Biochemist: What surface does this minibinder cover? The target is a LicD/FKTN/FKRP nucleotidyltransferase domain-containing protein from Listeriaceae.

Target sequence: MQTNVLEQVKRVELSILVDVAALCDKHDLTYYLIGGTLLGAIRHDGFIPWDDDIDIAMPRKDFETFQKIAQTELPESLFLHYGTTDPDYYLPIIKIKKNGTIFEEQSASSSIKHKGIFIDIFPLDNANTNTGFRFHTKGMLIKQIKNYLFLKINQEKQLSAWKKAILNLTKPIPASFVFQLLTKYMQTETSEDAPFYVNYGSQYGYKKQTMPKEMYDAPSKTTFEDQLFKIPRETPQLLERIYGKNYMDIPPASKRITHNPKRIQLNEECMA

Starting binder: MKFIFNFQDQNDNLLLRVILPDPDDLDDYLEEHHPEIYHLYFHHHHQHDFDDHFEDKDTGKIYYVFDFFI

Folding the sequences together gives this model.
């Protein structure tokens, strides 16, 4: 029995976060703890006990600067997993992975080149509105393009006949082209005066993840696992919007979200 | 504006259609009215990468969700 394996996974994730935060501080890049990481920081002073994820977000400009800096300035023990470092990686988010480890999720495609323990970095894009026809059209199309790109890469999943037909008809279109279109479309609002940030990368949905920029800017700090990290300025309001008024309440076991990875390895293993 | 969520099986049979004025209400609606789907959808939607399907691990049955608005 590996009684302490999940705690060691959290320690590795925290070490990645410390290194990423240090690199951001060195270059004056803005980041925020988000999602369950942010909730854990506020409710538990660290990880939610049953949670094993770290998620952060960066405004789009900081996200793009970070991925360029990280290509040369990350510690050798860390891998920047993004479209610039892996031609088979088409997620519109950055994963920072620990070399020599394995954290393989049940849904993971066999084609992914690096399956190490990771943290997620989400871009925050500009949005002029949080409602209306154009807002919802963009959000839904981004969601559909994200799903299409995922299916194009992960062809091992069982698909409905309709989806198989679309993939077959569009087979000549390179996944890299679709990824470039997706990321350009996410960024079409270029005005820094836009009043909202939107997290198009999130699985929770574009509307719930659209917030006034004043909820984020300028960051405050909080303790997470006995270390300080940046958080959204109006964190209580943001958490209430995402999780409801009772976000400080411990949920019953039936509502707790957990990962059940196929395989965990803390030592280096052969990477195909 | 009406937001439509079609839950379908792998043969494209419509299993459930939910129509809501706000897409952010889907989780609460599923929890109240369709708890069996809620558990499958909730875990997938909040924990899995960018795809539009989820699996009932007990039966191996795969469901697809397609959402749009009118």
């Amino acid at each position: 029995m590996q009684t302490n394996v999940l705690e060691q996974v959290k320690r590795v994730e925290l070490s990645i976060l410390v290194d990423v935060a240090a690199l951001c501080d060195k270059h004056d890049l803005t980041y925020y703890l988000i999602g369950g990481t942010l909730l854990g920081a506020i409710r538990h002073d660290g990880f939610i006990p049953w949670d094993d994820d770290i998620d952060i977000a960066m405004p789009r400009k900081d996200f793009e600067t970070f991925q360029k800096i990280a290509q040369t300035e990350l510690p050798e023990s860390l891998f920047l997993h993004y479209g610039t470092t892996d031609p088979d990686y088409y997620l519109p988010i950055i994963k920072i992975k620990k070399n020599g480890t394995i954290f393989e999720e049940q849904s993971a495609s066999s084609s992914i080149k690096h399956k190490g323990i990771f943290i997620d970095i989400f871009p925050l894009d500009n949005a002029n509105t949080n409602t209306g026809f154009r807002f919802h059209t963009k959000g839904m199309l981004i969601k559909q393009i994200k799903n299409y790109l995922f299916l194009k890469i992960n062809q091992e999943k069982q698909l409905s006949a309709w989806k198989k037909a679309i993939l077959n008809l569009t087979k000549p279109i390179p996944a890299s082209f679709v990824f470039q279109l997706l990321t350009k479309y996410m960024q079409t609002e270029t005005s820094e005066d836009a009043p909202f940030y939107v997290n198009y990368g999130s699985q929770y949905g574009y509307k719930k993840q659209t917030m006034p920029k004043e909820m984020y800017d300028a960051p405050s700090k909080t303790t997470f696992e006995d270390q300080l990290f940046k958080i959204p300025r109006e964190t209580p309001q943001l958490l209430e919007r995402i999780y409801g008024k009772n976000y400080m309440d411990i949920p019953p076991a039936s509502k707790r979200i957990t990962h059940n990875p196929k395989r965990i390895q803390l030592n280096e293993e052969c990477m195909a | 504006m009406k937001f439509i969520f079609n839950f379908q099986d792998q043969n494209d049979n419509l299993l459930l259609r939910v129509i809501l004025p706000d897409p952010d209400d889907l989780d609460d609606y599923l929890e109240e009215h369709h708890p069996e789907i809620y558990h499958l959808y909730f875990h997938h939607h909040h924990q899995h990468d960018f795809d539009d399907h989820f699996e009932d691990k007990d039966t191996g049955k795969i469901y697809y969700v397609f959402d749009f608005f009118i």

Structural biologist: It covers a target helix running from F133 to F150, plus nearby loops rich in lysine. Every structure and outcome here is a computed prediction, not a laboratory measurement.

Biochemist: What does F to R at binder position 69 do?

Structural biologist: F69 rests against the target's F133, H136, T137 and M140. The mutation is computed to be strongly unfavorable. The variant has no reliable pose, probably because a charged side chain suits this largely nonpolar patch poorly.

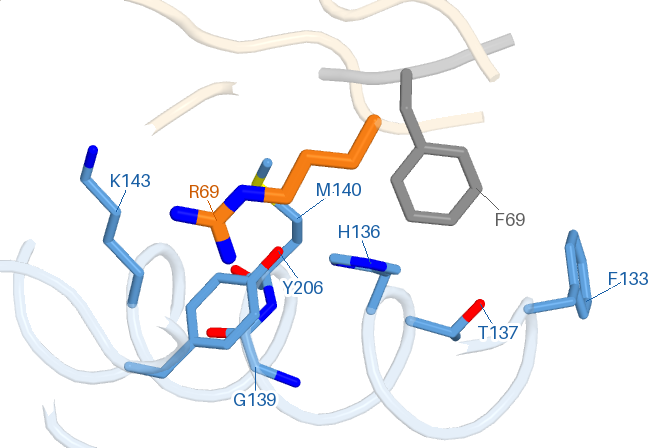
F to R at position 69, overlaid on the parent's pose near target F133, H136, T137 and M140, with the old side chain gray, the new orange and target residues blue. Here and below, any dashes link polar atoms that lie close in one sampled model; the description keeps to bonds found in a majority of the models.

Biochemist: And H to Q at position 53?

Structural biologist: H53, on a strand, only grazes the target's L151 and K157. Predicted binding is improved, so this becomes the parent. Q53 brushes K157, Q158 and L159, while binder F50 gains a backbone hydrogen bond to N147 and leaves G201. The benefit may be indirect.

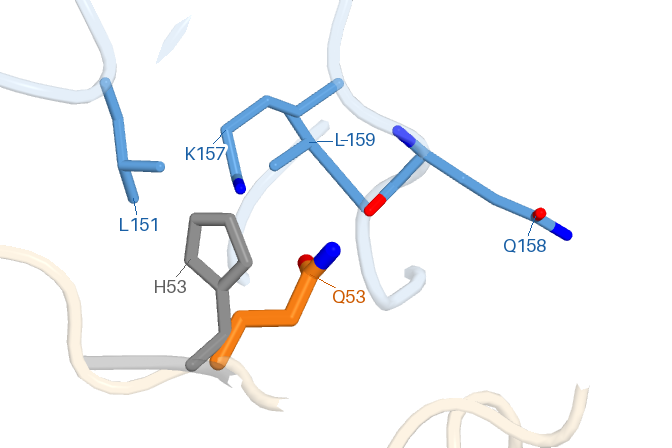
H to Q at position 53, with target L151, K157, Q158 and L159.

Biochemist: What about D to Y at position 67?

Structural biologist: D67 forms a salt bridge with target K143. The variant comes out behind in the prediction. Tyrosine lies against M140 and K143, but that apparently cannot make up for the lost charge pair.

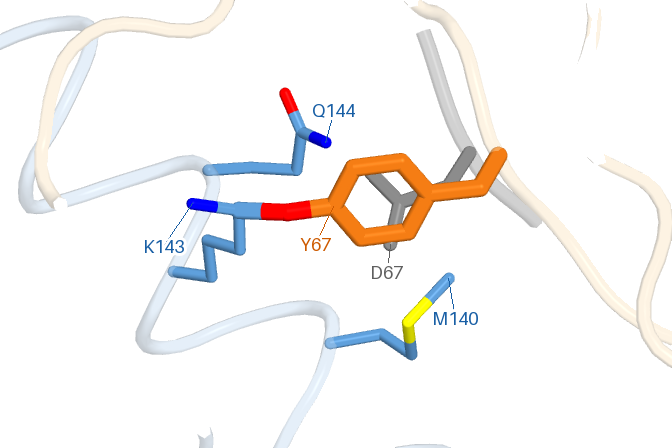
D to Y at position 67, with target M140, K143 and Q144.

Biochemist: Take Q to L at position 10, H to N at 46 and F to D at 50 together.

Structural biologist: Q10 skims the target's Q158 and S160, H46 contacts Q203, Y204 and I257, and F50 sits against L91, P92, K146 and F150. The combination is computed to be favorable and becomes the parent. L10 packs against Q158 and L159, N46 keeps I257, and D50 pairs with K146. Binder Y64 also gains a hydrogen bond to W162. The new packing and charge pair could both help, but their shares are unknown.

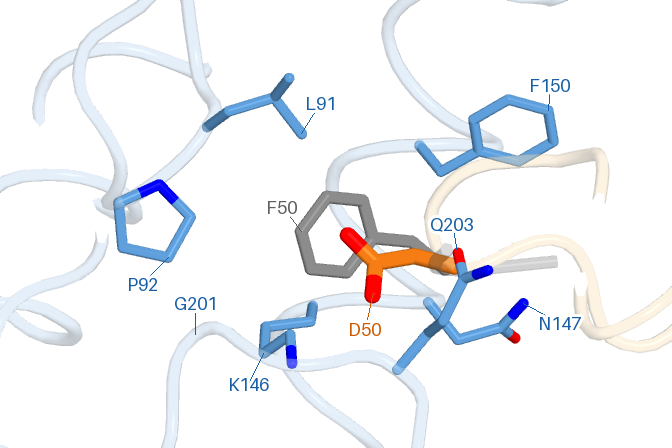
F to D at position 50, with target L91, P92, K146, N147 and F150.

Biochemist: Then L to N at position 10?

Structural biologist: L10 has that contact with target Q158 and L159. Predicted binding is sharply reduced. Asparagine hardly reaches the loop, and binder F66 loses W162. Leucine's nonpolar bulk probably helps seat this region.

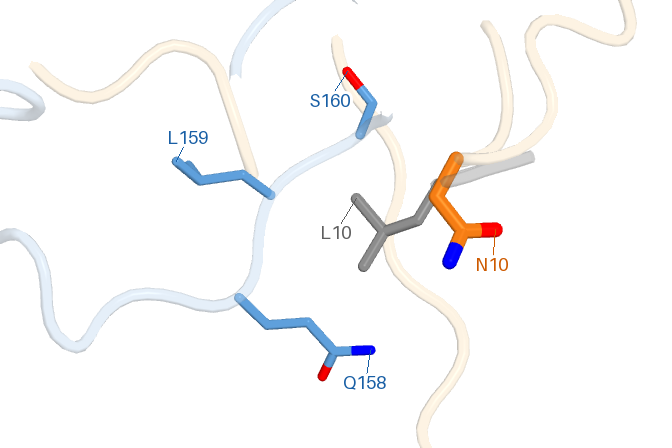
L to N at position 10, with target Q158, L159 and S160.

Biochemist: How about L to R at position 10, H to R at 39 and N to Q at 46?

Structural biologist: L10 leans on the same target loop, H39 grazes S254, and N46 touches I257. This variant comes out far behind in the prediction. R10 hydrogen-bonds to Q158, R39 finds no stable partner, Q46 keeps I257, and binder Y64 loses W162. Removing leucine is a plausible cause, though the mutations aren't separated.

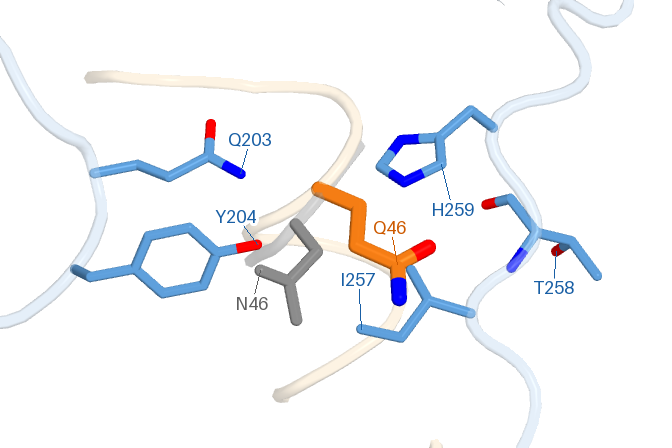
N to Q at position 46, with target Q203, Y204, I257, T258 and H259.

Biochemist: And D to E at position 24, E to L at 31 and F to Y at 69?

Structural biologist: D24 pairs with target K207 and bonds to the K208 backbone, E31 pairs with K255, and F69 covers the patch around F133. The set is computed to be very unfavorable. No dependable pose emerges, so I cannot tell whether the longer acid, the missing charge or the added hydroxyl is responsible.

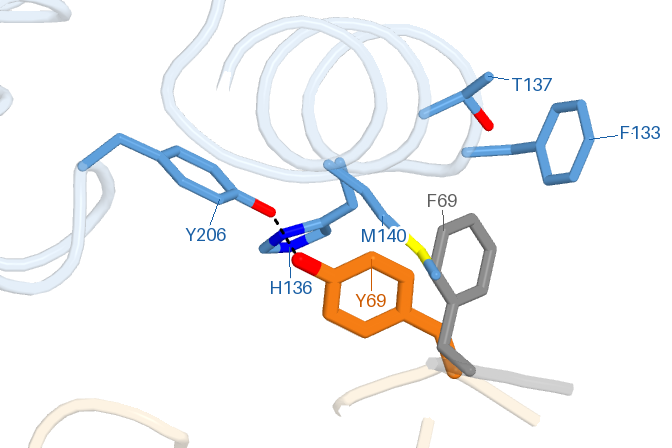
F to Y at position 69, with target F133, H136, T137, M140 and Y206.

Biochemist: What happens with D to T at position 50?

Structural biologist: D50 has its salt bridge to target K146 and a backbone hydrogen bond to N147. Predicted binding is greatly reduced. Threonine touches K146 and F150 but makes neither bond, and binder D51 loses its pairing with K157. In this parent, the aspartate seems to position the whole loop.

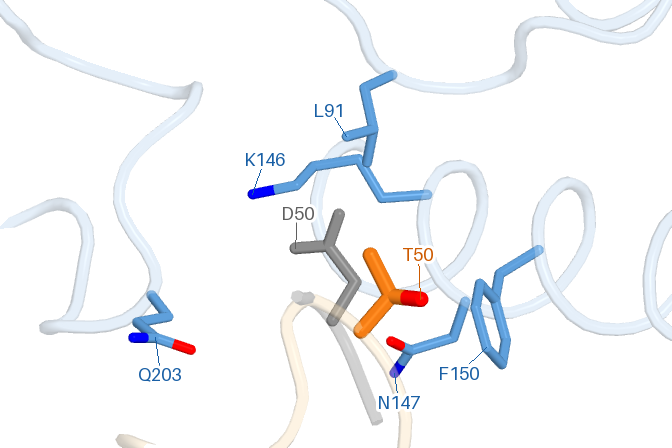
D to T at position 50, with target L91, K146, N147, F150 and Q203.

Biochemist: And F to Y at position 42?

Structural biologist: F42 packs from a binder helix onto target I257. The variant comes out well behind in the prediction, with no trustworthy pose. Perhaps the hydroxyl is crowded or buried without a partner, but the contacts don't settle it.

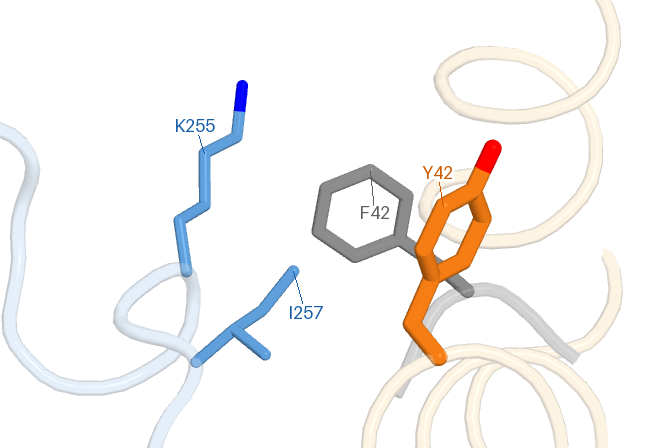
F to Y at position 42, with target K255 and I257.

Biochemist: What about D to I at position 51?

Structural biologist: D51 lies against target F150 and pairs with K157. The mutation is computed to be unfavorable. Isoleucine keeps F150 but gives up the salt bridge, and binder D50 and D52 lose hydrogen bonds to N147. Charge appears more useful here than a greasy side chain.

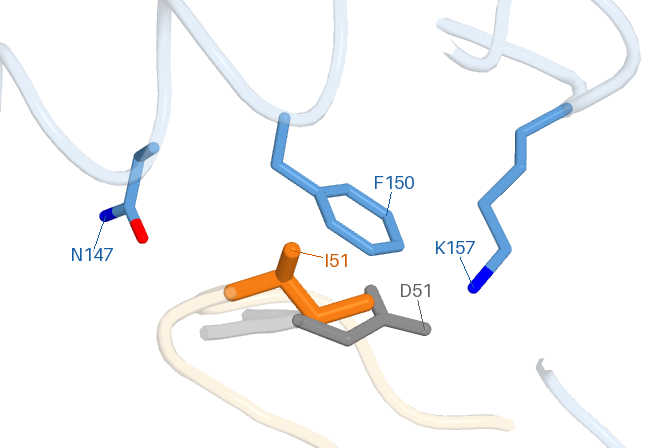
D to I at position 51, with target N147, F150 and K157.

Biochemist: Consider D to H at position 52, Y to W at 64 and F to Y at 66.

Structural biologist: D52 engages the target's N147 and K163, Y64 contacts S160, W162 and K163, and F66 rests on W162. Predicted binding is heavily reduced. H52 keeps N147 but loses the K163 salt bridge, W64 sits on L151 and K163, and Y66 bonds to K163. Both aromatics leave W162, which may matter alongside the lost charge.

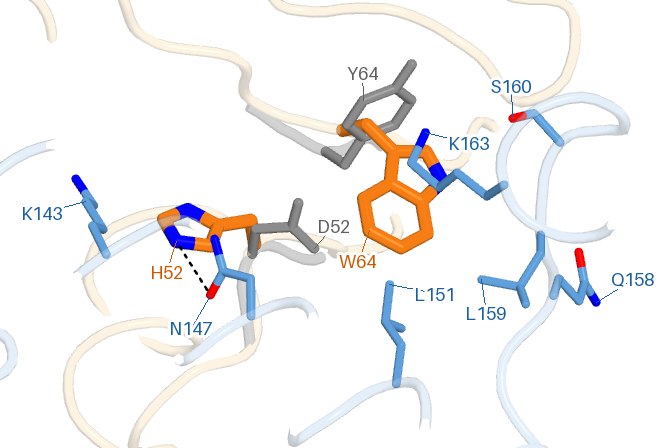
Y to W at position 64 and D to H at 52, with target K143, N147, L151 and K163.

Biochemist: And H to K at position 45, D to Y at 49 and D to E at 67?

Structural biologist: H45 bonds to the backbone of target Q203, D49 only skirts K95, F150 and Q203, and D67 pairs with K143. The variant comes out ahead in the prediction and becomes the parent. K45 scarcely meets Q203, Y49 packs against it, and E67 reaches M140 while keeping the salt bridge. Adding packing without sacrificing that pair may explain the gain, though no mutation is isolated.

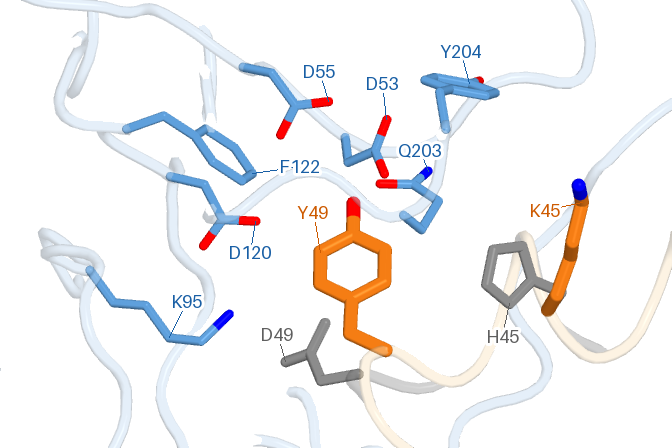
D to Y at position 49 and H to K at 45, with target K95, Q203 and Y204.

Biochemist: How about P to Q at position 23, D to Y at 24 and H to S at 48?

Structural biologist: P23 touches the target's H136 and K207, D24 holds K207 and K208, and H48 brushes Q106 and S107. Predicted binding is reduced. Q23 has no lasting contact, Y24 and S48 make only glancing ones, and binder D22 trades its K207 salt bridge for hydrogen bonds to T131 and H136. Releasing K207 is the likely cost.

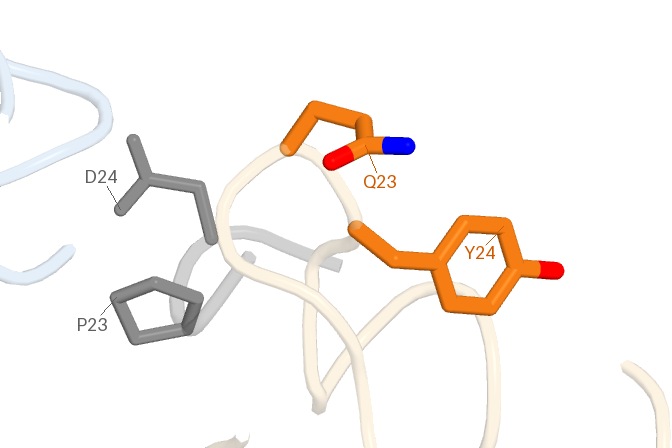
D to Y at position 24 and P to Q at 23, with the old binder overlaid on the new pose.

Biochemist: And H to W at position 43, D to N at 52 and I to Y at 62?

Structural biologist: H43 bonds to the backbone of target S254, D52 engages N147 and K163, and I62 grazes Q158. Together they are computed to be unfavorable. W43 packs against I257, N52 keeps just a hydrogen bond to K163, and Y62 remains marginal. The lost polar contacts may outweigh the new packing.

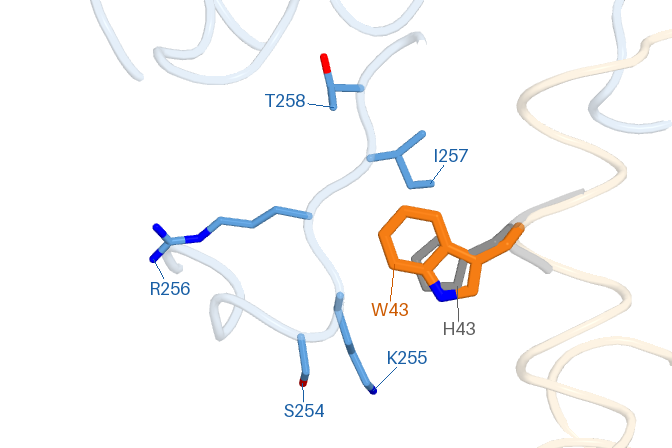
H to W at position 43, with target S254, K255, R256, I257 and T258.

Biochemist: Which design is best overall?

Structural biologist: The parent carrying L10, K45, N46, Y49, D50, Q53 and E67. Its predicted binding is much improved over the start, and its interface is modelled with confidence.

Final binder: MKFIFNFQDLNDNLLLRVILPDPDDLDDYLEEHHPEIYHLYFHHKNQHYDDDQFEDKDTGKIYYVFEFFI

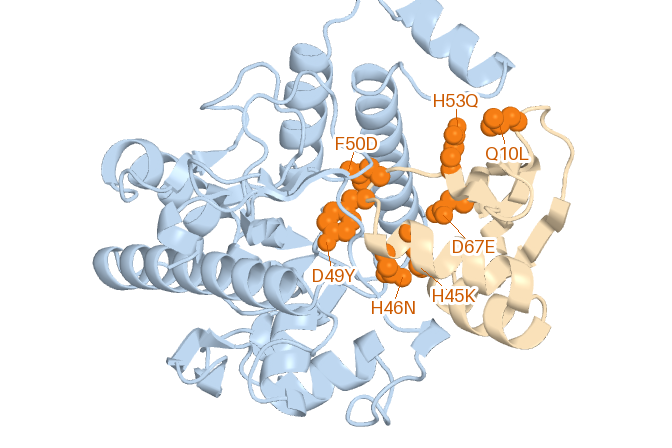
The final complex, with the target pale blue, the binder pale orange and side chains differing from the start as orange spheres.

Biochemist: So what does this target want?

Structural biologist: The predictions favor acids facing its lysines: binder D50 at K146, D51 at K157 and E67 at K143. Less directly, they support D52 at K163, D22 and D24 at K207, and E31 at K255. They also favor nonpolar packing from binder L10 on L159, F42 on I257 and F69 near F133 and M140, with Y64 and F66 probably best kept against W162. They argue against neutralizing those acids, putting polar residues at 10 or charge at 69, and adding even a hydroxyl at 42.